# Mutating an antibody Fv against the MSP domain of vesicle-associated protein 2-1

The surface covered by this binder is a patch of strands and loops on the MSP domain of Arabidopsis thaliana vesicle-associated protein 2-1. Every effect on binding described here, like every structure, is a computed prediction rather than a measurement.

Target sequence: LISIQPDELKFLFELEKQSYCDLKVANKTENYVAFKVKTTSPKKYFVRPNTGVIQPWDSCIIRVTLQAQREYPPDMQCKDKFLLQSTIVPPHTDVDELPQDTFTKDSGKTLTECKLKVSYI

Starting Fv: VH: QVQLVQSGAEVKKPGASVKVSCKASGYTLGGYEMNWVRQAPGQGLEWMGWIIPELDMEDYAQKVQGRVTMTADTSTSTAYMDLRSLRSDDTAVYYCARSDPESGDGAMDVWGQGTTVTVSS VL: DIVMTQTPLSLSVTPGQPASISCKSSQSLLDSNGNSFLYWYLQKPGQPPQLLIYETSNRASGVPDRFSGSGSGTDFTLKISRVEAEDVGIYYCMQDDQFTATFGQGTKVEIK

Structure prediction before any mutation:
Amino acid sequence: LISIQPDELKFLFELEKQSYCDLKVANKTENYVAFKVKTTSPKKYFVRPNTGVIQPWDSCIIRVTLQAQREYPPDMQCKDKFLLQSTIVPPHTDVDELPQDTFTKDSGKTLTECKLKVSYI
Amino acid sequence: QVQLVQSGAEVKKPGASVKVSCKASGYTLGGYEMNWVRQAPGQGLEWMGWIIPELDMEDYAQKVQGRVTMTADTSTSTAYMDLRSLRSDDTAVYYCARSDPESGDGAMDVWGQGTTVTVSS
Amino acid sequence: DIVMTQTPLSLSVTPGQPASISCKSSQSLLDSNGNSFLYWYLQKPGQPPQLLIYETSNRASGVPDRFSGSGSGTDFTLKISRVEAEDVGIYYCMQDDQFTATFGQGTKVEIK
């Protein structure tokens, strides 16, 4: 449904400083596509927008901000996962109109998932 | 004091389904990653998937994709693995195993005792 | 899918002697920092697996220092400097690409 650039989140890690990555998410279809960003560590990141709708053949920039951390992770390794979910929605759907089950795998809708690894540099 | 206690052994016919339960105590289920791992007789470990119920995040191994559903009931602190369309090569001991997605190390640090599932004609 | 290959599949060791287990991945496990997400588990007879080593070389809590892990990229090693009777069981390496996990086929360690 969509393409994502870059395919990995690389954060410049400095103690007590924020860092961010911008993701370009492109709708590769003639349909309206809704997306949602999930992470295994929601307290560490601010994602804007974390939910949206992209018009046919259009794109969106998602900024992922790593909040300031007080400690280095062991060995500077990060096991945090990001998942970008996407699905086709009716034409002209606003993000505010998305049903609560839009991104649920049990909804019977086709749900596409893009996996993003995280690393610290 | 953290424990995972699994349901008892099951004997099934090919084509049936099995639902294994994994009851957690000593921590709050839902925010932790719950993995399912199986081991056929005399064979090694095979990862089947993971779920984080409160974040509505999950992923399944490709070999079982489409036949497995992992769920949880946080009110009873119980995770479930439902494997459908059983075949004789699904005969195995099934383990649940927890990891903390926010710890950074990704390790499966607590394991259930295992549930033997036998699929025979 | 990343395939993890362990050698040897079986090892018979005199008590007090060293043991070494190799684990090789079909693809590089290096991240951007040169680190690899590789784990070692021990399954003692009749027990579920237990964690020994996380992230290539870090011992889990309570694991004796006679266990050490090393390696990078595609080649990893678990060493036991002096094998004891309690070390008997099957050792598994595991890779974790942050979304899916793959185990090696296991190495059985026995005492002569």

Binder residues are marked HC (heavy chain) or LC (light chain) and numbered sequentially along each chain; unmarked residues belong to the target. Each mutant is built on and compared with the template, the best design so far.

## HC M57Y

The starting Fv has no reliable placement on the target, so HC Met57 in CDR-H2 has no assignable contacts. Carrying tyrosine here, the binder is predicted to bind just as poorly. Its placement stays uncertain, and the template stands.

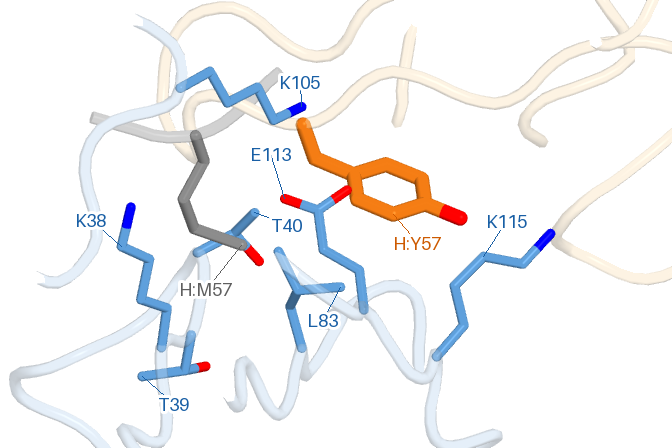
HC M57Y, with the old side chain gray, the new one orange, and target residues including Lys38, Thr39 and Thr40 blue. These views use one predicted model apiece and draw its polar contacts as dashes; some don't hold up in repeat predictions, and the text doesn't count them.

## HC E58D + HC P101V

These mutations shorten an acid in CDR-H2 and replace a proline in CDR-H3, neither with known partners. On the target, the predicted result is a wash. No dependable pose emerges, and both are dropped.

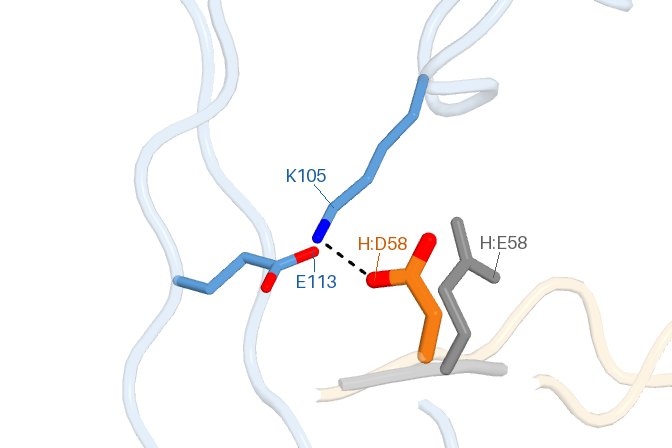
HC E58D with target Lys105 and Glu113.

## HC E33S + LC F37W

HC Glu33 in CDR-H1 loses its charge and LC Phe37 in CDR-L1 gains a larger ring; neither has defined contacts. Against the template, the pair is predicted to leave an equally poor binder. The Fv remains unplaced, and neither is kept.

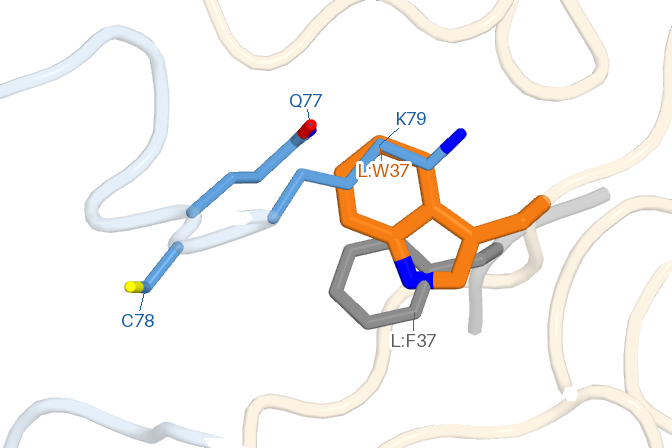
LC F37W with target Gln77, Cys78 and Lys79.

## LC F37Q

The same phenylalanine becomes a polar amide. Predicted affinity stays at the template's poor level. There are still no trustworthy contacts to interpret, and the template is unchanged.

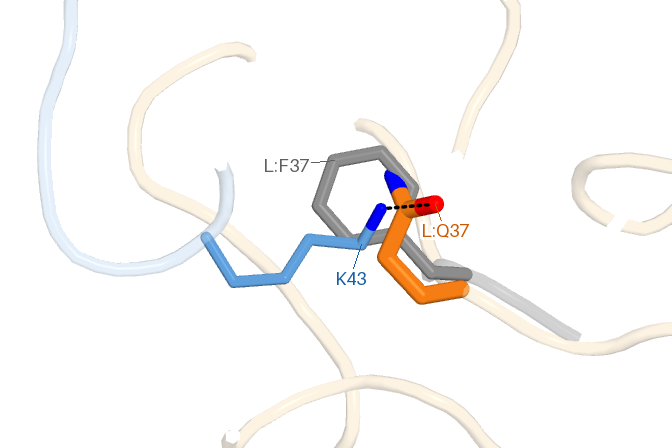
LC F37Q near target Lys43, with the old binder laid onto the new pose.

## LC D97F

LC Asp97 in CDR-L3, also without assigned partners, trades its charge for an aromatic ring. With this mutation, the binder is modelled as no better than the template. It still finds no convincing pose and is set aside.

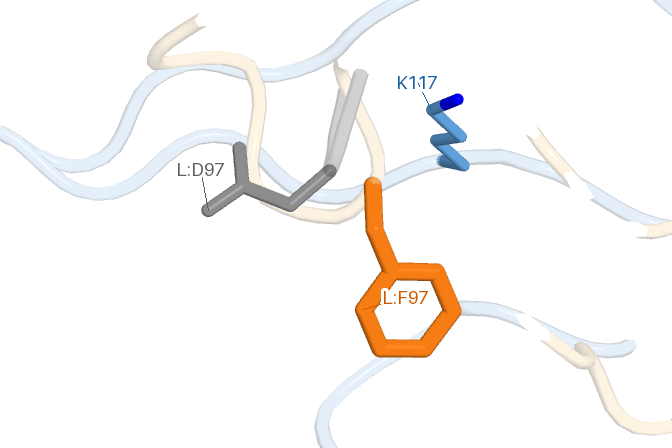
LC D97F near target Lys117, with the old binder superimposed on the new pose.

## LC F99W

LC Phe99 in CDR-L3, whose contacts are likewise undefined, becomes tryptophan. The prediction on the target is an improvement.

The Fv now takes a defined pose, with LC Trp99 resting against Lys81, Phe82, Leu83 and Lys115. The larger indole probably covers these hydrophobic residues and lysine stems more fully than a phenyl ring can. This mutant becomes the template.

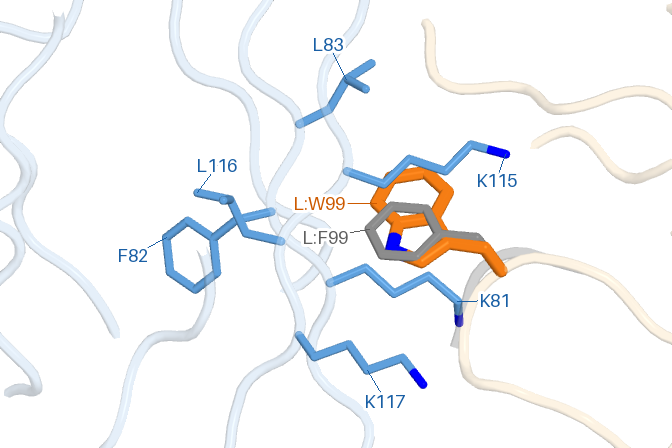
LC F99W with target residues including Lys81, Phe82, Leu83 and Lys115.

## LC Q98R

LC Gln98 in CDR-L3 hydrogen-bonds to the backbones of Cys78 and Asp80, lies against Lys81 and bonds to it through its own backbone. Relative to the template, arginine is predicted to leave binding about the same.

LC Arg98 keeps the bond to Lys81 and touches Lys79, bringing like charges together. HC Gly104 and HC Asp105 gain backbone bonds to Lys79, while LC Asp96 loses its salt bridge to it. Gains and losses may cancel, and the mutation is not kept.

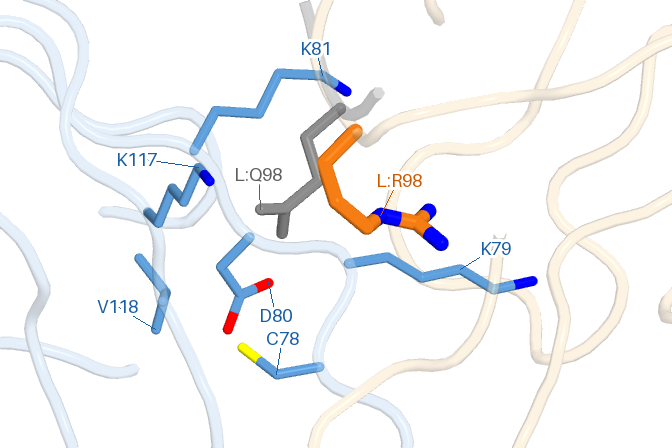
LC Q98R with target residues including Cys78, Lys79, Asp80 and Lys81.

## HC G106Y

HC Gly106 in CDR-H3 only grazes Lys79. With tyrosine here, computed affinity improves over the template.

HC Tyr106 hydrogen-bonds to Thr40, Ser41 and Asp80 and sits against Thr40, Lys79 and Asp80. Bridging two target loops plausibly helps, although contacts also shift elsewhere, with HC Trp50 reaching Thr40. The mutation joins the template.

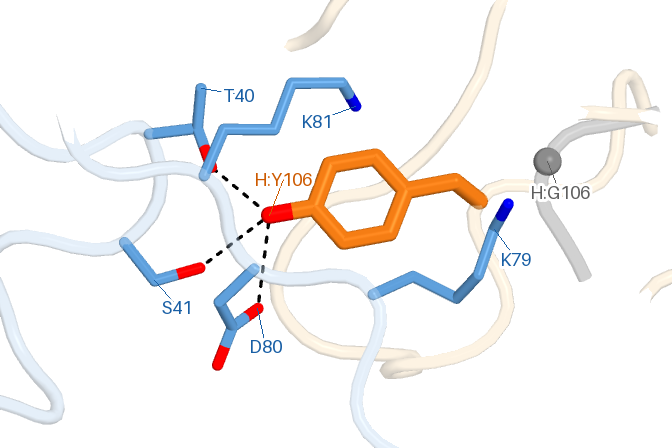
HC G106Y with target Thr40, Ser41, Lys79, Asp80 and Lys81.

## LC S32H

LC Ser32 in CDR-L1 hydrogen-bonds to Ser119. Carrying histidine instead, the binder is essentially unchanged in predicted binding.

LC His32 leans on Ser119 and hydrogen-bonds to Glu8, apparently trading one polar contact for another of similar worth. The template keeps serine.

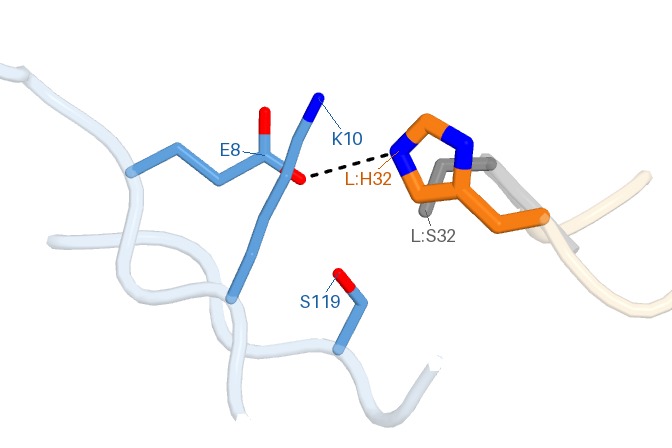
LC S32H with target Glu8, Lys10 and Ser119.

## HC L55T + HC G104P + HC Y106N

HC Leu55 in CDR-H2 touches Thr40 and Pro42. In CDR-H3, HC Gly104 shares a backbone hydrogen bond with Lys79, and HC Tyr106 spans the two loops. The computed effect on the target is roughly neutral.

HC Asn106 retains only contact with Lys79, but HC Thr55 adds Thr39, and HC Pro104 meets Pro74 while still bonding to Lys79. These additions may offset the lost tyrosine contacts, which are not essential in this combination. The template stands.

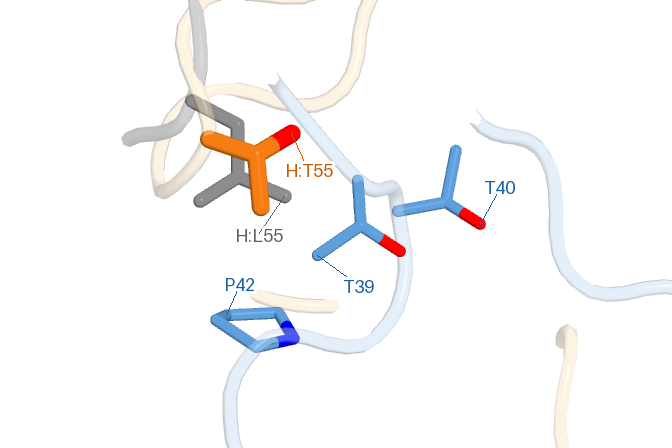
HC L55T with target Thr39, Thr40 and Pro42.

## HC E102Y + LC D96Q

HC Glu102 in CDR-H3 just brushes Lys43, while LC Asp96 in CDR-L3 holds Lys79 through a salt bridge, packing and a backbone hydrogen bond. Against the template, the pair is predicted to make a far poorer binder.

The defined pose disappears. Losing the salt bridge is a likely cause, but two acids facing a lysine-rich surface go at once, so their effects cannot be separated. Both mutations are discarded.

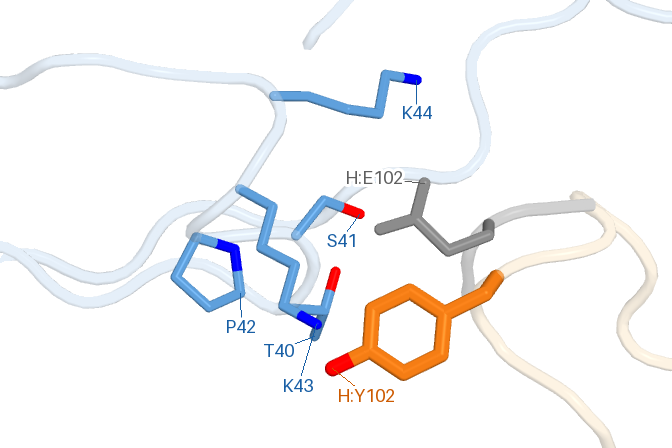
HC E102Y with the target loop from Thr40 to Lys44.

## HC G31K + HC Y106N + LC W99F

HC Gly31 in CDR-H1 has no lasting contact, HC Tyr106 bridges the loops, and LC Trp99 covers Lys81, Phe82, Leu83 and Lys115. Modelled affinity falls far below the template's.

The Fv can no longer be placed reliably. Losing the tryptophan is the leading suspect, since its arrival establishes the pose and HC Y106N is tolerated in another combination. An added lysine may also suit this basic surface poorly. None is carried forward.

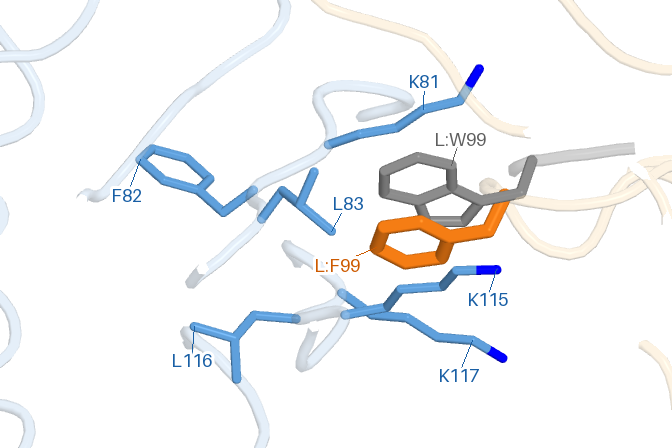
LC W99F with target residues including Lys81, Phe82, Leu83 and Lys115.

## HC L55V + HC G104Y + LC D97F

HC Leu55 contacts Thr40 and Pro42, HC Gly104 bonds to the Lys79 backbone, and LC Asp97 scarcely reaches Lys79. Carrying all three mutations, the binder improves on the template in predicted binding.

HC Val55 keeps Pro42, HC Tyr104 lies against Pro74, and LC Phe97 has no persistent partner. LC Tyr39 gains a hydrogen bond to Lys79, while HC Glu33 loses its salt bridge to Lys81 and HC Tyr106 lets go of Thr40. Aromatic rings pack well on proline, which may contribute, but no single mutation can be credited. All three enter the template.

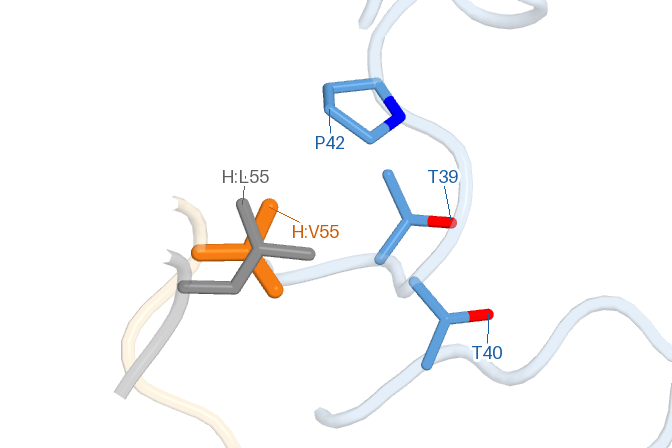
HC L55V with target Thr39, Thr40 and Pro42.

## HC W50T + LC F37S + LC W99D

Three aromatics become small polar residues: HC Trp50 in CDR-H2, which lies on Thr40 and Lys81; LC Phe37, on Gln77 and Lys79; and LC Trp99, on the patch around Phe82. The prediction on the target is a large impairment.

The Fv adopts a different pose. HC Thr50 has no stable contact, LC Ser37 skims Lys43, and LC Asp99 moves to Ser41, Pro42 and Lys43, bonding to the backbones of Lys43 and Lys44. Broad aromatic packing probably supports the template's pose, and the template is retained.

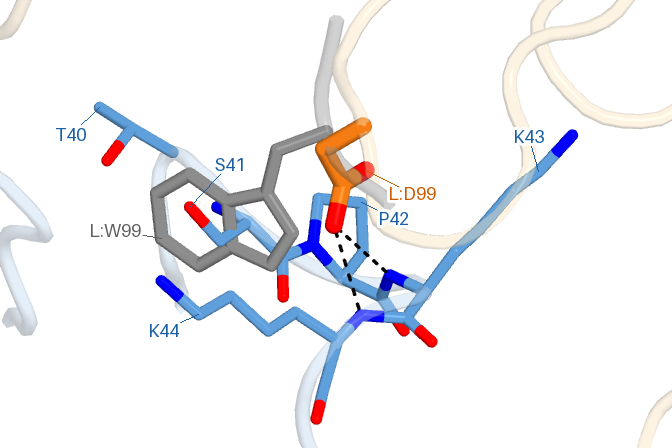
LC W99D with target Thr40 to Lys44, the old binder laid onto the new pose.

## HC L29I + LC Q98D

Neither HC Leu29 in CDR-H1 nor, in this template, LC Gln98 touches the target consistently. Predicted affinity rises over the template's.

The new residues make no steady contact either, so direct contacts do not explain the gain. Elsewhere, HC Met57 reaches Lys81, and HC Glu102 bonds to Ser41 and rests on Lys43. Subtle loop adjustments or added negative charge could be responsible. Both mutations are carried forward.

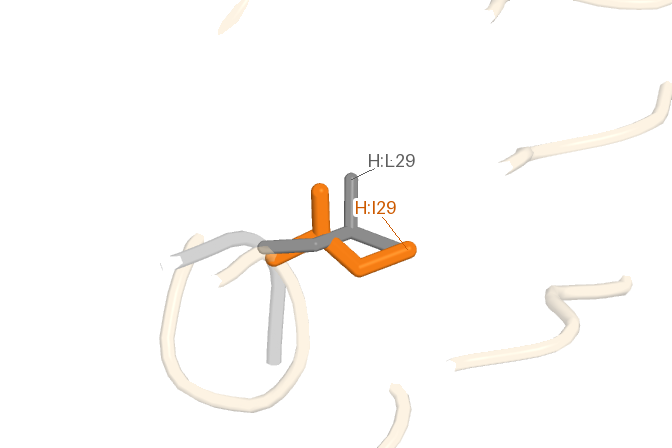
HC L29I, with no target residue close enough to draw.

## HC D59W + LC N58R

HC Asp59 in CDR-H2 forms a salt bridge with Lys115, and LC Asn58 in CDR-L2 lightly touches Pro74 and Asp75. Compared with the template, the mutant is expected to be a poorer binder.

HC Trp59 lies against Lys115 without pairing its charge. LC Arg58 contacts Pro74 and forms a salt bridge with Asp75, but HC Trp50, HC Met57 and HC Glu102 lose their contacts with Thr40, Lys81 and Ser41, respectively. The new bridge seemingly fails to repay these losses, and neither mutation is kept.

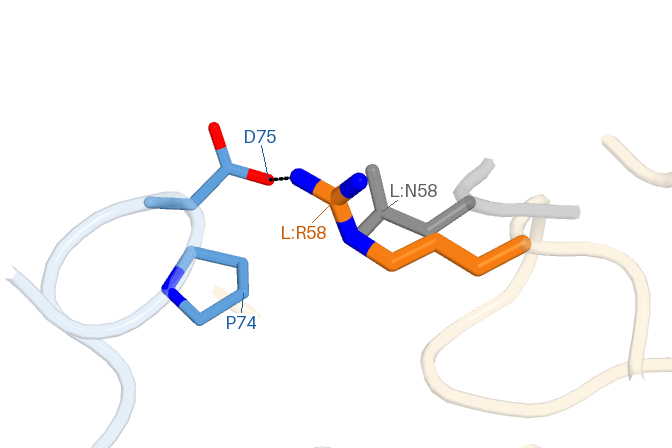
LC N58R with target Pro74 and Asp75.

## HC I52T + HC M57Y + HC E58Y

In CDR-H2, HC Ile52 touches Thr40, HC Met57 lies across Lys38, Thr39, Thr40 and Lys81, and HC Glu58 grazes Lys105. Computed affinity is greatly diminished versus the template.

No reliable pose remains, so the cause is uncertain. Two bulky rings and a smaller, polar threonine may disrupt the loop's fit around Thr40. The template stands.

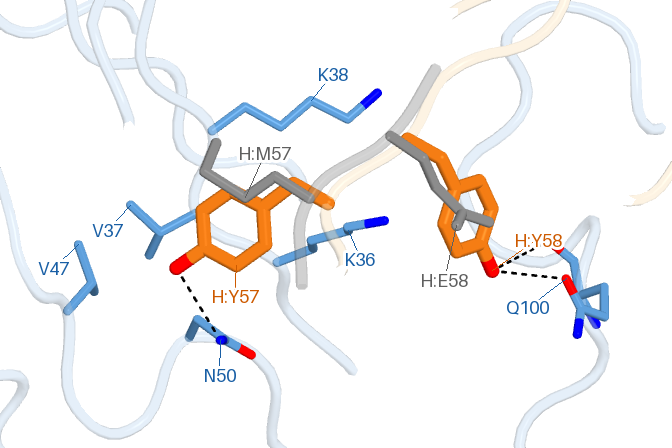
HC M57Y + HC E58Y near target residues including Lys36, Val37 and Lys38, with the old binder laid onto the new pose.

## The final design

The best design carries HC L29I + HC L55V + HC G104Y + HC G106Y + LC D97F + LC Q98D + LC F99W. It is predicted to bind far better than the starting Fv, with a confidently modelled interface.

Final Fv: VH: QVQLVQSGAEVKKPGASVKVSCKASGYTIGGYEMNWVRQAPGQGLEWMGWIIPEVDMEDYAQKVQGRVTMTADTSTSTAYMDLRSLRSDDTAVYYCARSDPESYDYAMDVWGQGTTVTVSS VL: DIVMTQTPLSLSVTPGQPASISCKSSQSLLDSNGNSFLYWYLQKPGQPPQLLIYETSNRASGVPDRFSGSGSGTDFTLKISRVEAEDVGIYYCMQDFDWTATFGQGTKVEIK

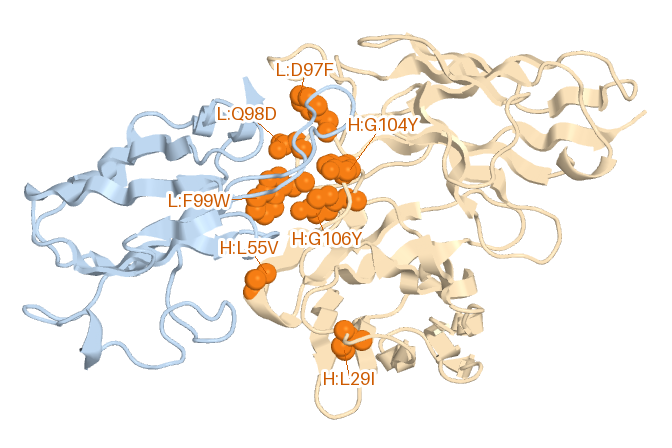
The final complex, with the target pale blue, the binder pale orange and side chains that differ from the start as orange spheres.

## What this target wants from a binder

The predictions favor aromatic packing combined with acids that meet the target's lysines. The clearest preference is tryptophan at LC 99, over Lys81, Phe82, Leu83 and Lys115. Tyrosine at HC 106, between Thr40 and Asp80 in the final model, outperforms glycine, although asparagine is tolerated in one combination.

Other positions are supported by modelled contacts and combined mutations. Hydrophobic HC Trp50, HC Ile52, HC Val55 and HC Met57 cover the stretch from Lys38 to Pro42, HC Tyr104 meets Pro73 and Pro74, and LC Phe37 and LC Tyr39 engage Lys79. Salt bridges join LC Asp96 to Lys79, HC Asp56 to Lys38 and HC Asp59 to Lys115.

The predictions disfavor combinations that shrink the central aromatics, remove lysine-paired acids or add bulky rings at HC 57 to 59. A new contact alone does not ensure better predicted binding, so each is best weighed against the contacts it displaces.